User: The target is a Ras-like GTP-binding protein from Hexamita inflata.

Target sequence: MPIQLQNQLNIIILGDQQPTSYLTKRLQQYSNYACNYDTLEQQQIKVKLNGDKYQLNFKKCNNPLQISSYSNSNVIVLCYSTTDENYQKKLVDNWYSDIYHQMEGIPIVLVGVNQEQQCIDLDAQKQLQKEIYAKYFVPFFQQLDNTHVMMENIVQCTLKKQRFGKYFKLC

Starting minibinder: MSEKEKAKKKLIELLRGNASAEEKIAYVEKNRDLLEEAGIEIKKTEDGEVKLTLKPKDESKKYKYPEVRISNFEIV

Backbone model:
């Protein structure tokens, strides 16, 4: 049975308060004011990709013990700050363990918030992406607005598998 | 503001706005030299898809910017 993901997408932003609050604050500027239910903890953003319209419903959870309340999500945004000395261990041991057991099958977009450029370690972050099987990795800098990239990747996570119909081009 | 910086700023505005993918590609191809001078990497796949990224200013940095596919993505 096809899932009706093209109109409404539920996205849960998981992570510690500082990086997740930074991200939701950046999303707030795109919120649809026609909906009076928007808060700092919930954001509704209307987007279009290739002619198809989606409403992205963002929620935030900072407590790994409560993620089961969001098992109906279409996409997980797993968020961390590169200035946190323990971000790798926290993501693997605290967040991903609970995601694996309670939210299996929901695609993950890994979002690294680098509020300062001096703590960039791309290899470690890409290895982290592999360890948690995240479909996309999005580095998020203040001086480069990656918000559109993140949202496009979120929508792409929900699109059906691409057909193998291009294999005839390989000859 | 230099011409290369103006071209980069315009590109970012186009990517954020509601311009069609065709309009974005036309702008990128018309302004390729300025954009590359401004630090934009421009890649075209065999399927004709155009992808953009930012060159790192310092190759010793262990960081790459994500690729932006030129598509019809827009905030409504």
């Amino acid at each position: 049975m096809p899932i009706q993901l093209q109109n409404q997408l539920n996205i849960i932003i998981l992570g510690d308060q500082q990086p997740t609050s930074y991200l939701t604050k950046r999303l707030q500027q795109y919120s649809n004011y026609a909906c009076n239910y928007d808060t700092l903890e919930q954001q509704q953003i209307k987007v279009k990709l290739n002619g198809d319209k989606y409403q992205l419903n963002f929620k935030k959870c900072n407590n790994p013990l409560q993620i089961s309340s969001y098992s109906n999500s279409n996409v997980i945004v797993l968020c961390y700050s590169t200035t946190d000395e323990n971000y790798q261990k926290k993501l693997v041991d605290n967040w991903y363990s609970d995601i694996y057991h309670q939210m299996e099958g929901i695609p993950i977009v890994l979002v690294g918030v680098n509020q300062e450029q001096q703590c960039i370690d791309l290899d470690a972050q890409k290895q982290l992406q592999k360890e948690i099987y995240a479909k996309y990795f999005v580095p998020f800098f203040q001086q480069l607005d990656n918000t559109h990239v993140m949202m496009e990747n979120i929508v792409q996570c929900t699109l059906k598998k691409q057909r193998f119909g291009k294999y005839f081009k390989l000859c | 503001m230099s011409e290369k910086e103006k071209a980069k700023k315009k590109l970012i505005e186009l990517l954020r706005g509601n311009a069609s993918a065709e309009e974005k590609i036309a702008y990128v191809e018309k302004n390729r030299d300025l954009l590359e001078e401004a630090g934009i990497e421009i890649k075209k796949t065999e399927d004709g898809e155009v992808k953009l990224t930012l060159k790192p200013k310092d190759e010793s940095k262990k960081y790459k910017y994500p690729e932006v596919r030129i598509s019809n993505f827009e905030i409504v």

Expert: All structures and changes in binding here are predictions rather than measurements.

User: What does mutating the binder's K to W at position 62 do?

Expert: It is predicted to diminish binding. Loop residue K62 has no lasting target contact, and the variant cannot be placed reliably, so contacts don't explain the loss.

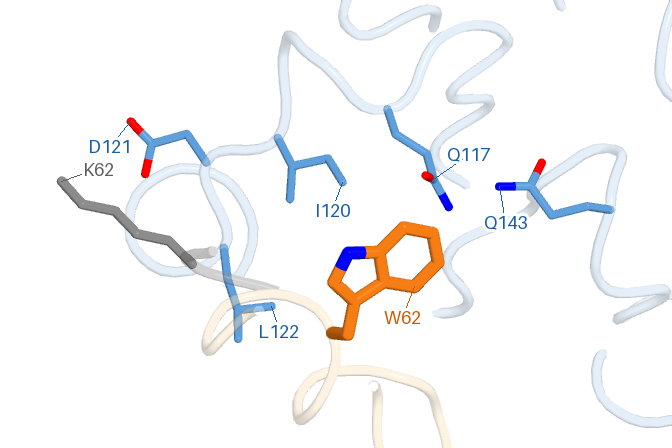
K to W at position 62, overlaid on the parent's pose, with the old side chain gray, the new orange, and target I120, D121 and L122 blue. In every panel, a dashed line is a polar contact in that particular model; the text counts only contacts that most of the models share.

User: What about S to Y at position 71, N to S at 72 and I to M at 75?

Expert: Together they are predicted to diminish binding greatly. In the parent, S71 hydrogen-bonds to target E152, N72 grazes the target, and I75 nestles against target Y30, I45, H148 and M151. The variant's placement is uncertain, and no mutation can be blamed individually.

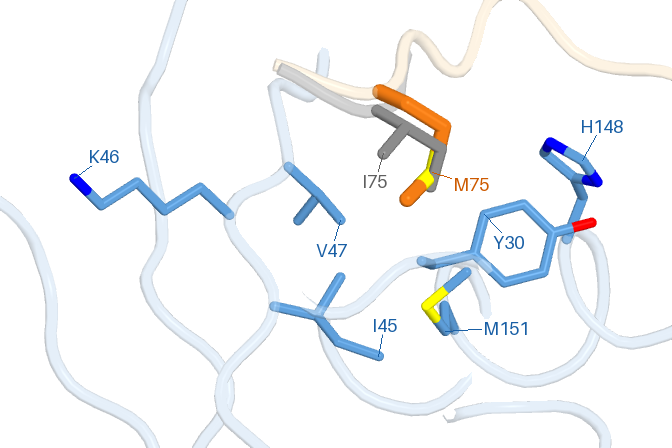
I to M at position 75, beside target Y30, I45, H148 and M151.

User: And V to T at position 68?

Expert: This is predicted to boost binding greatly, and the variant becomes the parent. On the binder's third strand, valine touches target V149, whereas threonine meets target L144 and hydrogen-bonds to N146. Adding a hydroxyl at similar size probably suits that polar neighbor. Binder E67 and N72 also gain hydrogen bonds, to target N146 and N50 respectively, although binder R16 loses its salt bridge to target D145.

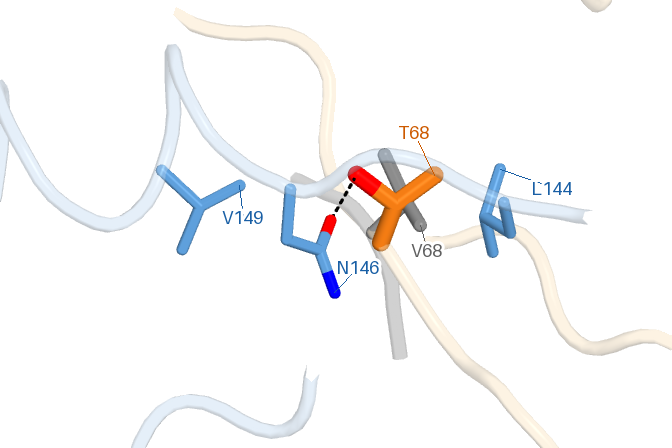
V to T at position 68, overlaid in the new pose, near target L144, N146 and V149.

User: How about L to V at position 15, E to W at 67 and E to N at 74?

Expert: The combination is predicted to diminish binding. Binder position 15 only skims the target either way. W67 trades a backbone hydrogen bond to target N146 for contact with target L144. N74 keeps the backbone bond to target K48 but loses the salt bridge. The binder also shifts, leaving the cause unresolved.

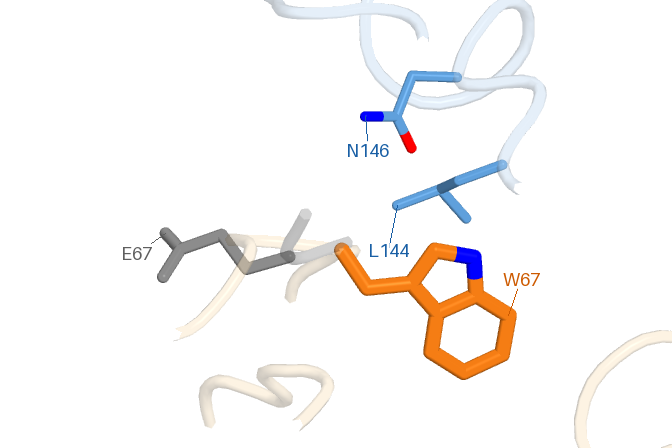
E to W at position 67, near target L144 and N146.

User: What happens with Y to V at position 63, R to Q at 69 and F to W at 73?

Expert: Predicted binding diminishes sharply. The parent's Y63 lies against target C119, I120 and D121, its R69 pairs with target E152, and its F73 sits among target V47, L49, H148 and M151. Lost packing, lost charge or crowding could each matter, but the variant has no dependable pose.

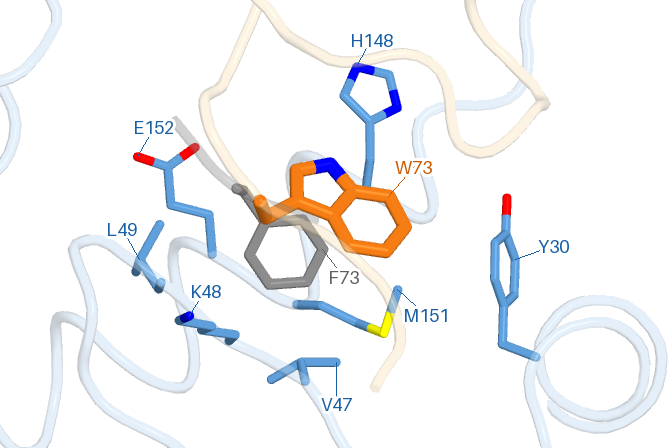
F to W at position 73, among target V47, L49, H148 and M151.

User: And R to S at position 69 alone?

Expert: That is predicted to diminish binding greatly. Arginine rests on target V149, forms a salt bridge with E152 and hydrogen-bonds to N153. Serine keeps none of these, probably because it is short and uncharged.

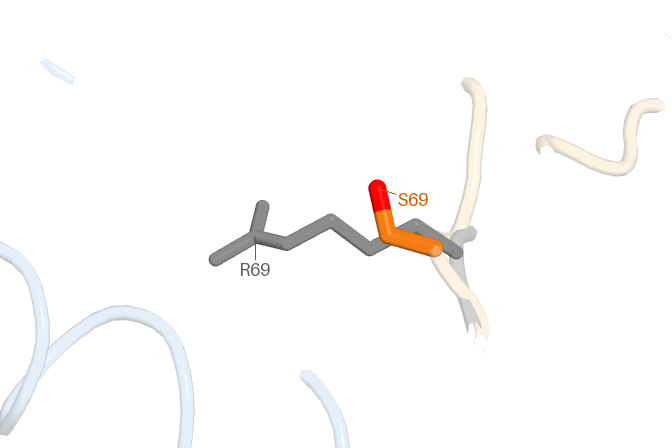
R to S at position 69, overlaid in the new pose, with no target residue close enough to draw.

User: What of N to W at position 72, F to Y at 73 and E to Y at 74?

Expert: Binding is predicted to diminish steeply. The mutations replace the binder side chains that hydrogen-bond to target N50, fit the largely nonpolar patch around L49 and M151, and pair with K48. These bulkier aromatics may not fit, but the variant's placement is too uncertain to tell.

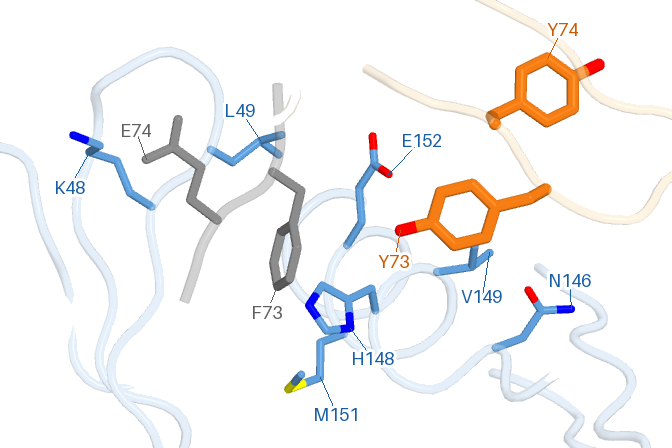
F to Y at position 73 and E to Y at 74, overlaid on the parent's pose, near target K48, L49 and M151.

User: How does a trial of D to K at position 33, K to I at 51 and E to D at 74 fare?

Expert: It is predicted to boost binding, and all three mutations carry forward. Binder position 33 has no stable contact either way. On the second strand, I51 meets target Y167 and F168, where lysine has no steady hold. D74 keeps the backbone bond to target K48 but loses the salt bridge. Nonpolar packing against those rings plausibly helps, though no variant isolates it.

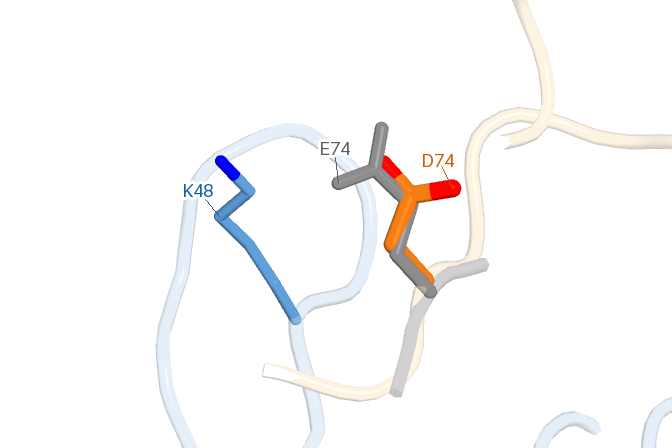
E to D at position 74, beside target K48.

User: What about E to D at position 46?

Expert: Predicted binding is essentially unchanged, so the parent stays. Neither acid in this binder loop engages the target steadily.

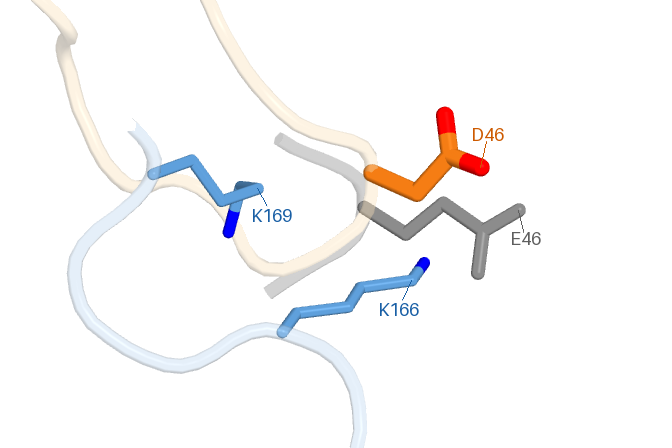
E to D at position 46, with target K166 and K169.

User: And V to Y at position 76?

Expert: This is predicted to leave binding about the same, and valine stays. Both versions of the binder's last residue form a backbone hydrogen bond with target K46 and lie along K46, V47 and K48. Tyrosine also reaches target K53, without evident benefit.

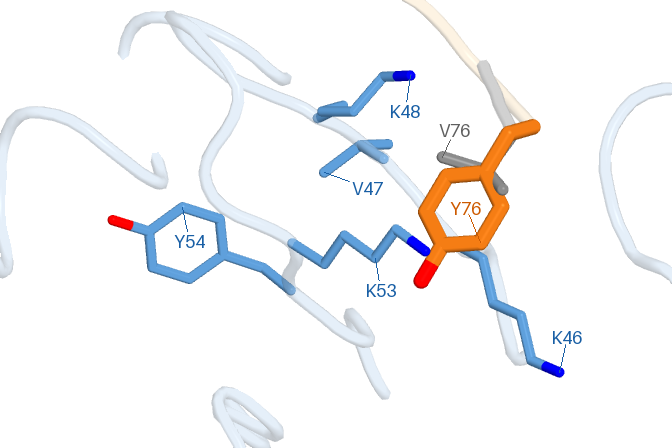
V to Y at position 76, near target K46, V47, K48 and K53.

User: What comes of R to A at position 16, I to Y at 51 and T to L at 68?

Expert: They are predicted to diminish binding greatly. On the binder's first helix, R16 touches target D145 and makes backbone hydrogen bonds with Q29 and Y30, which alanine merely brushes. Y51 loses contact with target Y167 and F168. L68 still touches target L144 and N146 but lacks threonine's hydrogen bond. Any of these losses could contribute.

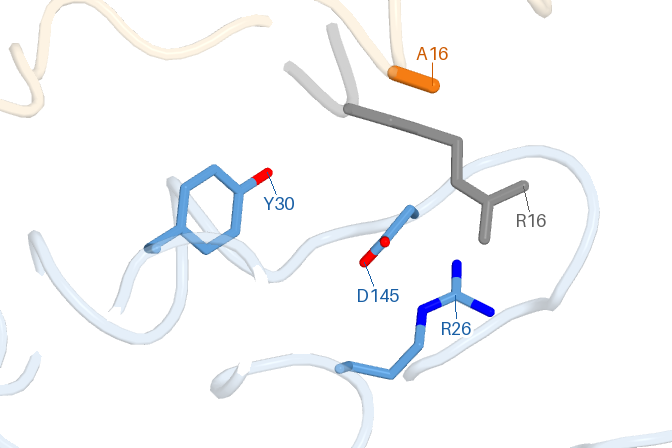
R to A at position 16, near target R26, Y30 and D145.

User: How about D to P at position 74?

Expert: Modelled binding diminishes greatly. A backbone hydrogen bond to target K48 survives, but the binder shifts and its E67 loses the bond to target N146. Proline's rigid ring may distort the binder's fourth strand.

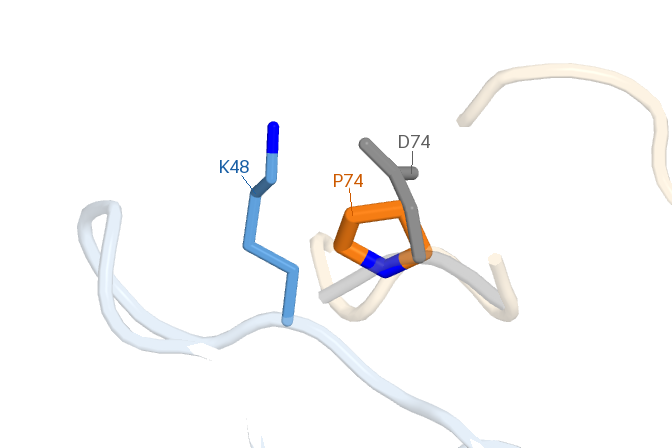
D to P at position 74, beside target K48.

User: What does R to D at position 16 do?

Expert: It is predicted to diminish binding sharply. Aspartate loses arginine's contacts with target Q29, Y30 and D145. Although it removes a positive charge near target R26, it probably lacks the reach, and target D145 may repel it.

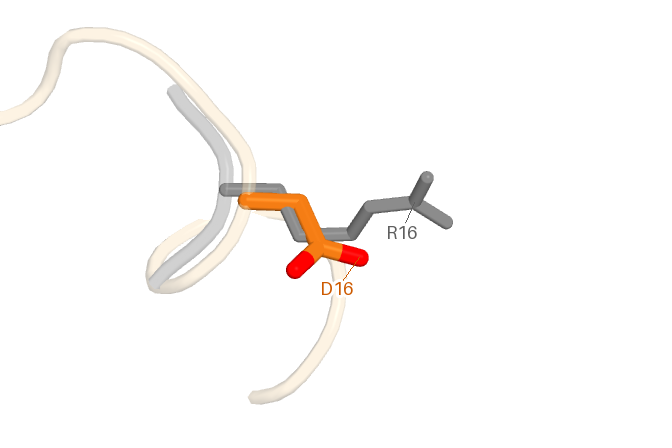
R to D at position 16, overlaid in the new pose, with no target residue close enough to draw.

User: And D to T at position 74?

Expert: This mutation is predicted to diminish binding greatly. The backbone bond to target K48 persists, but the binder moves and its R16 loses the bond to target Q29. Since proline also fares poorly, negative charge near target K48 may matter even without a steady salt bridge, though the contacts don't establish this.

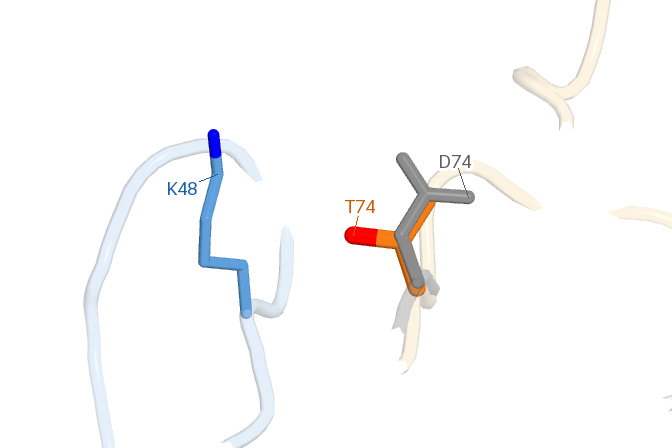
D to T at position 74, beside target K48.

User: What about V to E at position 76?

Expert: Binding is predicted to stay about level, so the parent is kept. Glutamate retains the backbone bond and contact with target K46 but leaves V47 and K48. New hydrogen bonds from binder T68 and R69 to target H148 may compensate.

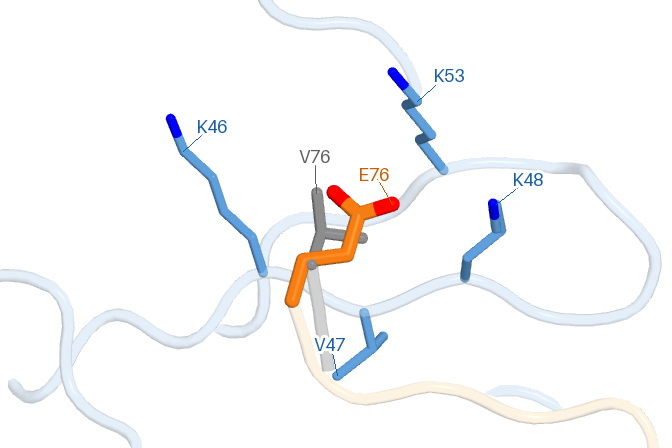
V to E at position 76, near target K46, V47 and K48.

User: Which design is best overall?

Expert: It carries D to K at position 33, K to I at 51, V to T at 68 and E to D at 74, which together are predicted to boost binding greatly over the start. Its interface is modelled with confidence.

Final sequence: MSEKEKAKKKLIELLRGNASAEEKIAYVEKNRKLLEEAGIEIKKTEDGEVILTLKPKDESKKYKYPETRISNFDIV

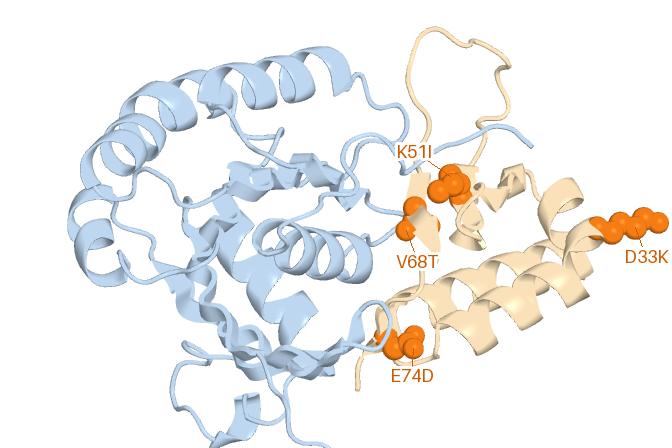
The final complex, with the target pale blue, the binder pale orange and side chains that differ from the start as orange spheres.

User: What does this target want from a binder?

Expert: The predictions favor a small hydrogen-bonding threonine at binder position 68 beside target N146, and long, positive arginines at binder positions 69 and 16, facing target E152 and D145 respectively. They also favor an acid at binder position 74, whose backbone pairs with target K48. Single mutations support each of these preferences.

Nonpolar packing appears useful too: binder F73 and I75 around target H148 and M151, and binder I51 against target Y167 and F168. These positions change only in combinations, so their needs are less certain. Binder position 76 tolerates valine, tyrosine or glutamate, probably because its backbone bond does much of the work.

The predictions argue against serine at binder position 69, aspartate at 16, proline or threonine at 74, tryptophan at 62 and, more tentatively, extra aromatic bulk across positions 71 to 74.